The target is an antitoxin VbhA domain-containing protein, whose residues carry no prefix here: MAYEPCRYAQRWPELFESLDDDQKQRVSDALANNRLEGWEPQRDDVADLADREAGRIDTAEYIRRTMSKVTGGDPV

The starting antibody Fv, numbered sequentially along its heavy (H:) and light (L:) chains, is: VH: QVQLVQSGAEVKKPGASVKVSCKASGYTFRNSLMHWVRQAPGQGLEWMGETLELYGFTTYNEKFKGKATMTRDTSTSTAYMELSSLRSEDTAVYYCTIADLSDLAKIYWGQGTLVTVSS VL: DIVMTQTPLSLSVTPGQPASISCRSSQSLEGSYGDYSLEWYLQKPGQSPKLLIYKGSHLASGVPDRFSGSGSGTGFTLKISRVEAEDVGVYYCFQSTGHRNTFGGGTKLEIK

Predicted structure:
Amino acid sequence: MAYEPCRYAQRWPELFESLDDDQKQRVSDALANNRLEGWEPQRDDVADLADREAGRIDTAEYIRRTMSKVTGGDPV
Amino acid sequence: QVQLVQSGAEVKKPGASVKVSCKASGYTFRNSLMHWVRQAPGQGLEWMGETLELYGFTTYNEKFKGKATMTRDTSTSTAYMELSSLRSEDTAVYYCTIADLSDLAKIYWGQGTLVTVSS
Amino acid sequence: DIVMTQTPLSLSVTPGQPASISCRSSQSLEGSYGDYSLEWYLQKPGQSPKLLIYKGSHLASGVPDRFSGSGSGTGFTLKISRVEAEDVGVYYCFQSTGHRNTFGGGTKLEIK
């Protein structure tokens, strides 16, 4: 099935290059469903999501990275 | 204490929709990784999808894309899972479950919601 | 998808005797730091599932130490050193390696 790039894939196509079309679509869908008031994913947020989808990091590491951004960069 | 309280049992006809709610208390709603899981009668557990509630990032099991819609209302600490175009094989207990982002070993389950689809 | 295969499908155990349940994944579950993204759950009759083991081998809070988990790579085992009546139910392994999460098919434990 053909993948339709989201605005984040258009902005940072290099973050999606290692993913197959199904993986690209899953990342794009996750980003499309996250209308959080006053917050917008940055490049590193999209990169972490792509890394998790690709299997380069596991869920625990993905959560660790996410929480370190919220706590000012310190790992918990 | 952390609690996940789900909406009550539903009986639906084929082709209808159902929206199951999961109200969280005793923790900060956005600090969880939430899953929806179904269990047909006499069958095993089946993962439907997840939402990282911090940002609302939602990933679906491919089997349920276009069928299930996971949403939330952060002001009421409530997650929702809606199933469309119900068929008899959608008869199941549906669970919400969370992992606390500060300690992923702290896992809590809702009590389950039976959805029965019959003519 | 990562396929999770549990064996046996069911077992019947005399109280006080050991039990062993296996879970095999179609791909390695090893995480970035040597941890395993594998959990074991028990669903007692009429109840929601409860976590027993996380990261392949770590005992969840409040779980008796007669439960243990072991394994690496693609093969994992849940052991009960002495089965008690309250251990009756269905045991599930669950993987969450990052891109798709899956449960094993379940293993029913009965007392004989």

All structures and binding effects are computed rather than measured, and could be mistaken.

Q: H:L104 in CDR-H3 packs against A60 and I63, and the L:S96 backbone in CDR-L3 hydrogen-bonds to T59. Is binding preserved with H:L104V and L:S96G?

A: No, predicted binding is reduced. Glycine keeps the backbone bond, but valine makes no lasting contact and is probably too short.

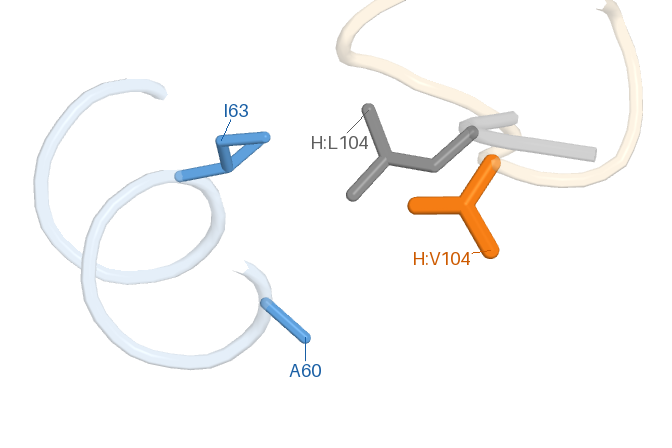
H:L104V beside A60 and I63, with the old side chain gray, the new one orange and target residues blue. These views use one predicted model apiece and draw its polar contacts as dashes; the text counts only contacts that most of the models share.

Q: H:L33 in CDR-H1 grazes T59, and H:Y55 in CDR-H2 rests against W39 and T66. Do H:L33I and H:Y55P improve recognition?

A: No, predicted recognition worsens sharply. The complex cannot be modelled reliably, though proline plausibly removes aromatic packing and distorts the loop.

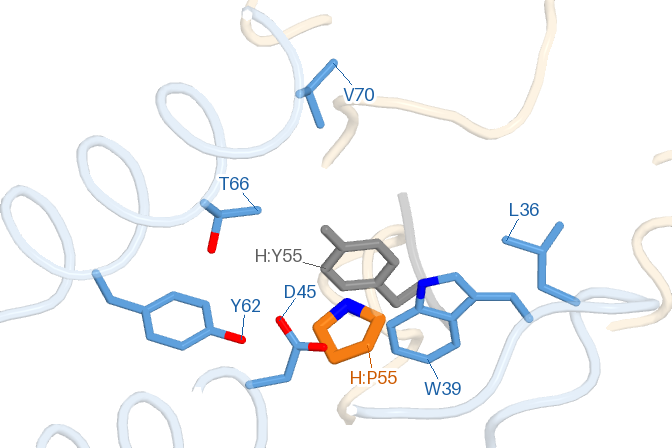
H:Y55P with L36, W39, D45, Y62, T66 and V70.

Q: H:G56 in CDR-H2 skims A30, N33 and N34, while H:L104 contacts A60 and I63. Do H:G56A and H:L104A gain or lose affinity?

A: They lose predicted affinity. H:A56 only brushes N33, N34 and R35, and H:A104 loses hold of the target, again suggesting that position 104 needs reach.

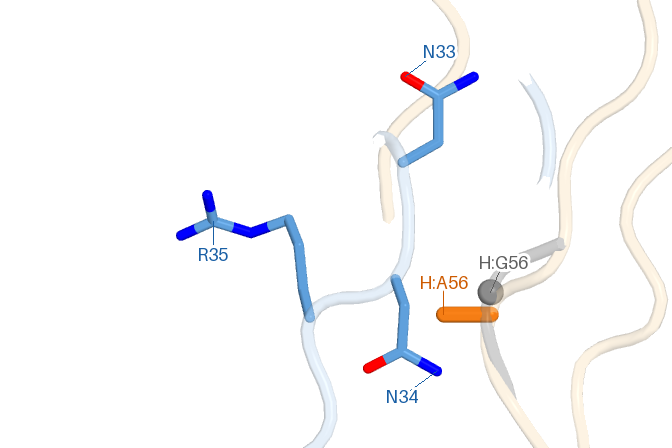
H:G56A near N33, N34 and R35.

Q: H:Y55 meets W39 and T66, and H:F57 nestles among target residues A30, L31, N34, W39, P41 and L49. Is a design with H:Y55E and H:F57M worth synthesizing for tighter binding?

A: No, it is predicted to bind far worse. No trustworthy pose emerges, perhaps because this largely hydrophobic patch needs the aromatic rings.

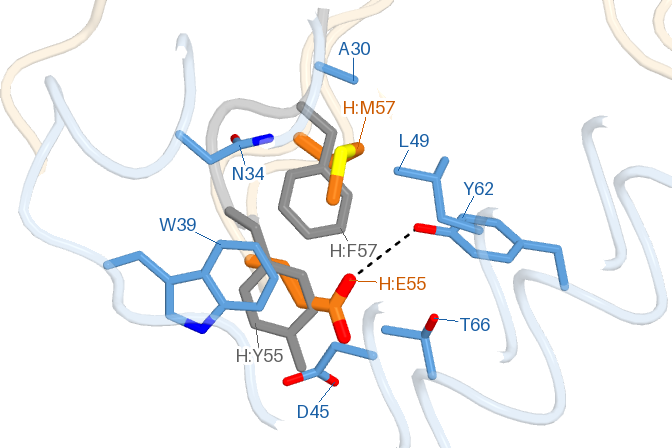
H:Y55E and H:F57M with A30, N34, W39, D45, L49, Y62 and T66.

Q: H:L101 in CDR-H3 lies against I63 and M67, and L:T97 in CDR-L3 hardly reaches I57, D58 and T59. With H:L101M and L:T97R, is binding tightened or loosened?

A: Tightened, by the look of the model, making this the best design so far. Flexible methionine adds T66 to its packing. Arginine lies along D58, hydrogen-bonds to the G55 backbone and forms backbone bonds with T59. Longer reach may help at both sites.

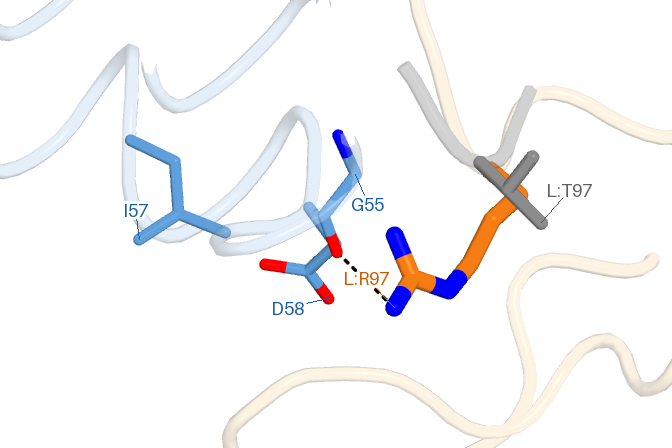
L:T97R beside G55, I57 and D58.

Q: In CDR-H2, H:L52 leans on Y62 and H:T58 on N33. Is binding preserved with H:L52V and H:T58S?

A: No, modelled binding drops. Both smaller side chains only graze their partners, and a new salt bridge from H:E62 to R26 apparently cannot compensate.

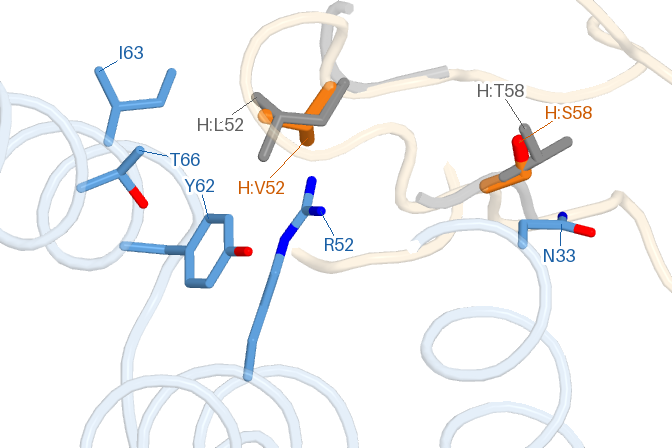
H:L52V and H:T58S with N33, R52, Y62, I63 and T66.

Q: H:Y55 contacts W39 and T66, while L:S32 in CDR-L1 hydrogen-bonds to D58 and touches E61. Do H:Y55F and L:S32R improve recognition?

A: No, computed recognition is much worse. Phenylalanine keeps W39 but trades T66 for D45 and K69. Arginine makes a backbone bond with R56 but sits near the positive charges of R56 and R65. Repulsion, the missing tyrosine hydroxyl or both could be responsible.

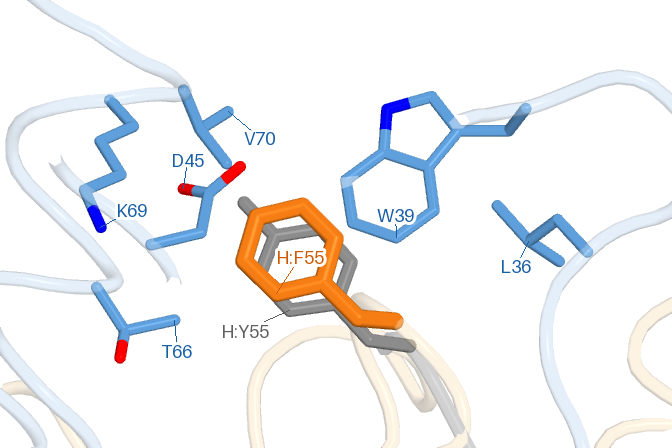
H:Y55F with L36, W39, D45, T66, K69 and V70.

Q: H:Y55 packs against W39 and T66, and L:S37 in CDR-L1 just brushes D58. Do H:Y55I and L:S37K gain or lose affinity?

A: They lose a great deal of predicted affinity, and the binder's placement becomes uncertain. Tyrosine looks hard to replace, although it never changes alone.

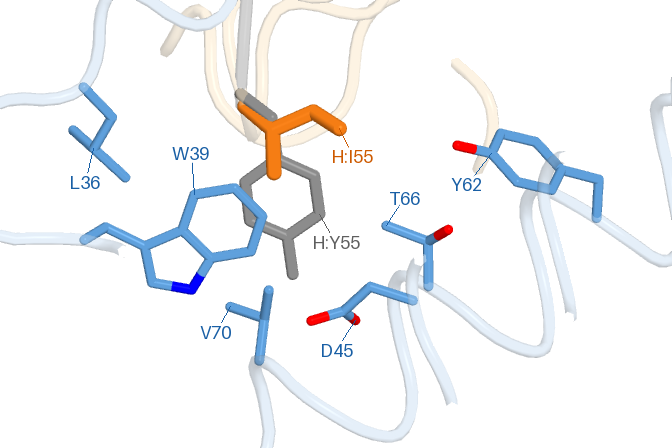
H:Y55I laid onto the earlier design's pose, with L36, W39, D45, Y62, T66 and V70.

Q: In CDR-L3, L:R97 engages G55, D58 and T59, while L:H99 packs against R52 and E53 and hydrogen-bonds to E53. Is a design with L:R97N and L:H99Y worth synthesizing?

A: No, it is expected to bind worse. Tyrosine extends its packing to R26 but lacks the E53 bond. Asparagine merely grazes D58, and losing arginine's reach is a likely cost.

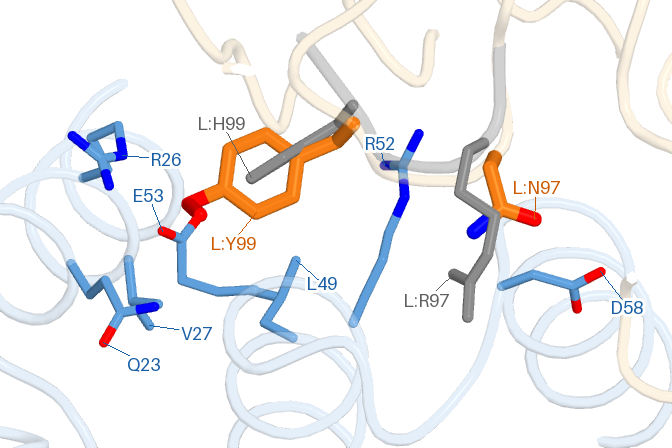
L:R97N and L:H99Y with Q23, R26, V27, L49, R52, E53 and D58.

Q: H:N31 in CDR-H1 scarcely meets M67, and L:S32 bonds to D58 and touches E61. With H:N31L and L:S32V, is binding tightened or loosened?

A: Tightened, in the prediction, and both replacements join the best design so far. Leucine packs against M67 and V76, and valine against I57 and E61. The added hydrophobic contact seems to outweigh serine's lost hydrogen bonds.

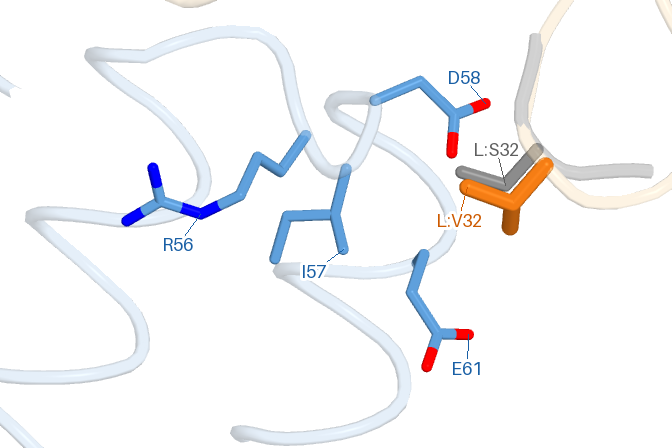
L:S32V beside R56, I57, D58 and E61.

Q: L:H99 contacts R52 and E53, and L:R100 in CDR-L3 lies against the like-charged R26. Is binding preserved with L:H99A and L:R100P?

A: No, predicted binding falls steeply. Alanine only skims R52, proline makes no stable contact, and L:R97 loses its backbone bonds to T59. Proline may bend the loop unfavorably.

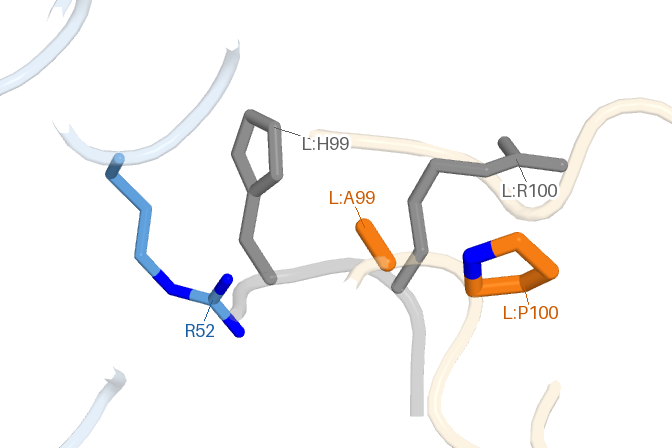
L:H99A and L:R100P near R52, with the old binder laid onto the new pose.

Q: H:R30 in CDR-H1 grazes P75, and H:M101 covers I63, T66 and M67. Do H:R30F and H:M101H improve recognition?

A: No, modelled recognition worsens greatly. Phenylalanine only brushes M67. Histidine keeps I63 and M67 but loses T66, and its polar ring probably suits this greasy surface less than leucine or methionine does.

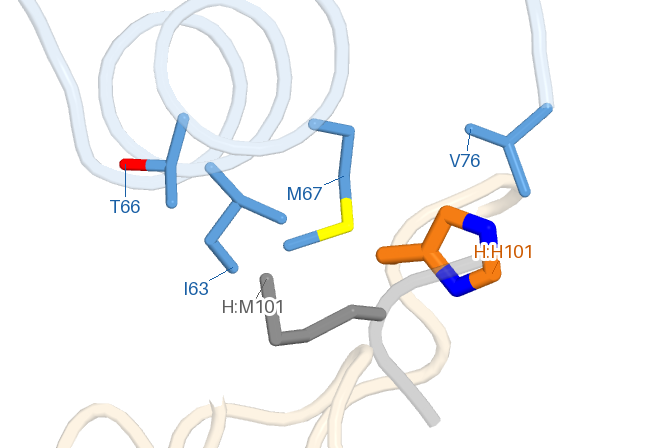
H:M101H with I63, T66, M67 and V76.

Q: H:L104 rests on A60 and I63, and L:R97 engages G55, D58 and T59. Do H:L104G and L:R97K gain or lose affinity?

A: They lose predicted affinity heavily. Glycine has no steady contact, like valine and alanine before it. Lysine keeps the T59 backbone bonds but misses G55 and D58, suggesting that charge alone cannot substitute for arginine's shape.

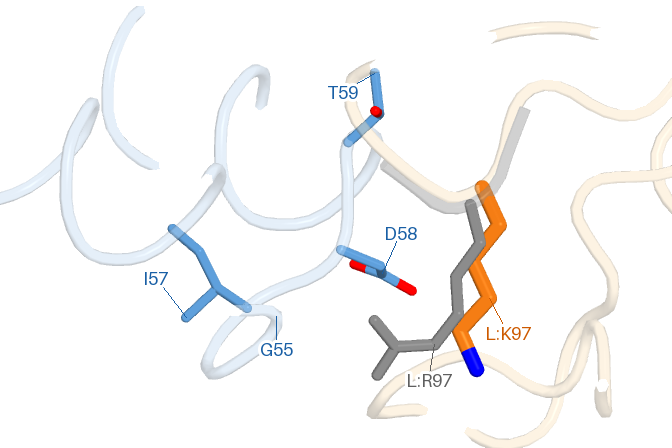
L:R97K beside G55, I57, D58 and T59.

Q: H:G56 skims A30 and N33, and L:R100 lies against R26. Is a design with H:G56I and L:R100K worth synthesizing?

A: No, it is expected to bind much worse. Lysine keeps both the R26 contact and the like charge, while isoleucine gains packing on R35. The contacts explain little, but the loop may need glycine's flexibility.

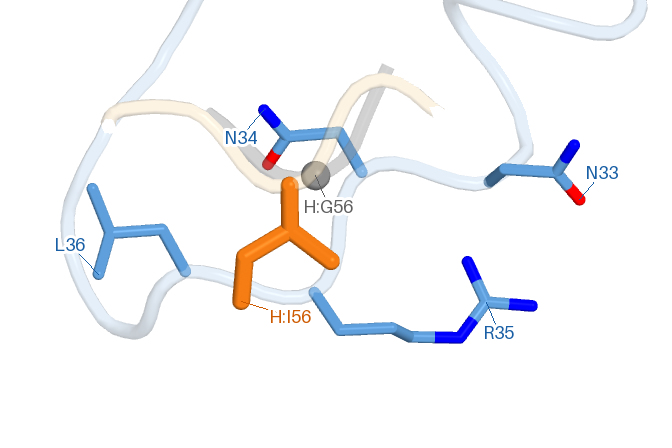
H:G56I near N33, N34, R35 and L36.

Q: H:L52 leans on Y62, and H:G56 lightly touches A30 and N33. With H:L52G and H:G56R, is binding tightened or loosened?

A: Greatly loosened, according to the model. H:G52 loses Y62, and H:R56 only grazes N34 and R35. Lost packing and a strained loop could both contribute.

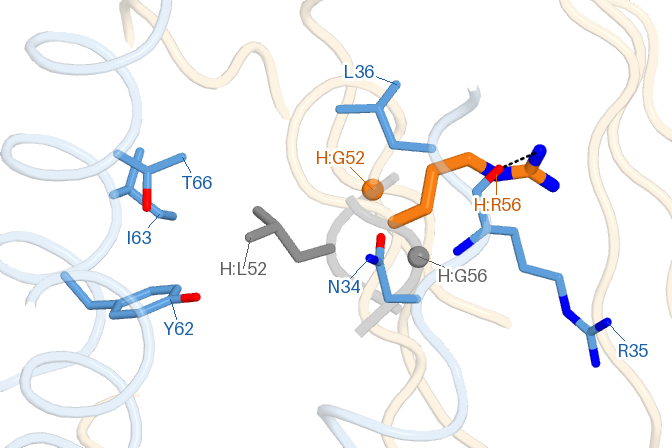
H:L52G and H:G56R with N34, R35, L36, Y62, I63 and T66.

Q: H:R30 grazes P75, and the L:G98 backbone in CDR-L3 hydrogen-bonds to T59. Is binding preserved with H:R30N and L:G98S?

A: Yes, predicted binding is essentially preserved, and the best design so far stands. Neither new residue holds the target, and L:R97 loses its T59 bonds. New bonds from L:R97 to the I57 backbone and from L:H99 to R52 may compensate.

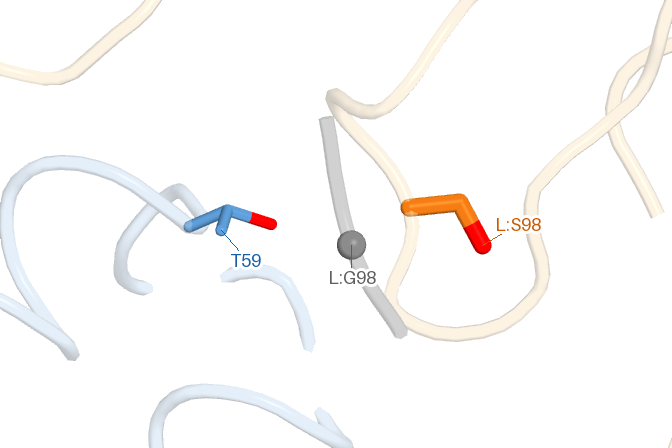
L:G98S beside T59.

Q: L:H99 contacts R52 and E53, and L:R100 sits against the positive R26. Do L:H99A and L:R100L improve recognition?

A: Yes, predicted recognition improves, and both are kept. Alanine packs against R52, the L:G98 backbone bonds to R52, and heavy-chain framework residues reach N34. Leucine packs against R26, presumably without the repulsion. This design differs from the proline version only at L:100, so that choice accounts for the large gap between them.

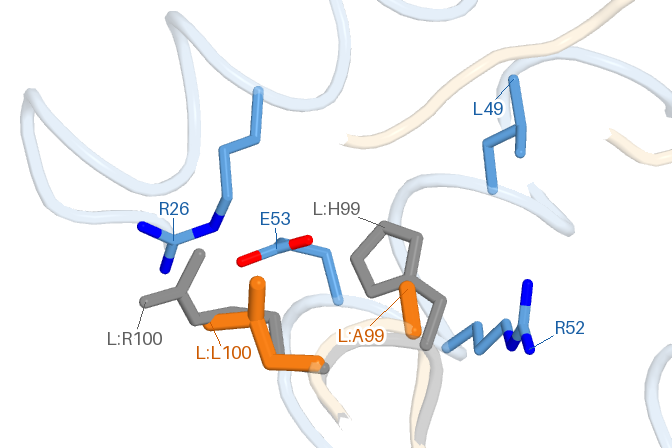
L:H99A and L:R100L with R26, L49, R52 and E53.

The best design overall carries H:N31L, H:L101M, L:S32V, L:T97R, L:H99A and L:R100L, and is predicted to bind far better than the start: VH: QVQLVQSGAEVKKPGASVKVSCKASGYTFRLSLMHWVRQAPGQGLEWMGETLELYGFTTYNEKFKGKATMTRDTSTSTAYMELSSLRSEDTAVYYCTIADMSDLAKIYWGQGTLVTVSS VL: DIVMTQTPLSLSVTPGQPASISCRSSQSLEGVYGDYSLEWYLQKPGQSPKLLIYKGSHLASGVPDRFSGSGSGTGFTLKISRVEAEDVGVYYCFQSRGALNTFGGGTKLEIK

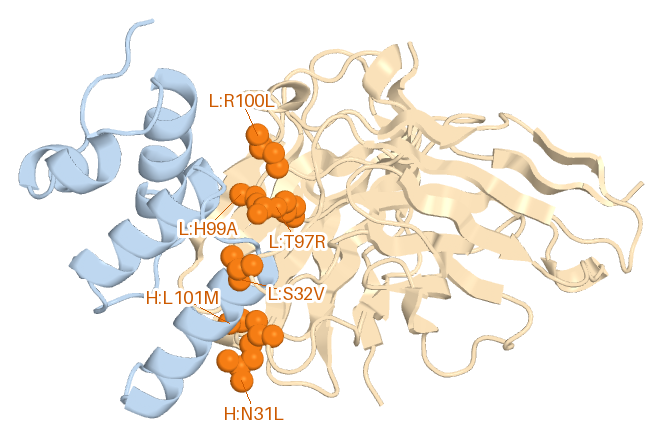
The final complex, with the target pale blue, the binder pale orange and side chains that differ from the start as orange spheres.

Q: What does this target want from a binder?

A: Since replacements come in pairs, most single-position preferences are inferences. The predictions favor aromatics around W39, with tyrosine at H:55 and phenylalanine at H:57, and glycine between them. They favor long hydrophobic side chains along the helix from A60 to M67: leucine at H:31, H:52 and H:104, and methionine at H:101. H:E50 forms a salt bridge with R52 in both the starting and final models.

On the light chain, they favor valine at L:32 against I57, arginine at L:97 reaching G55 and D58, and alanine at L:99 paired with leucine at L:100 beside R52 and R26.

They disfavor shortening H:L52 or H:L104, replacing H:Y55 or H:G56, histidine at H:101, proline at L:100, and positive charge facing the target's arginines from L:32 or L:100.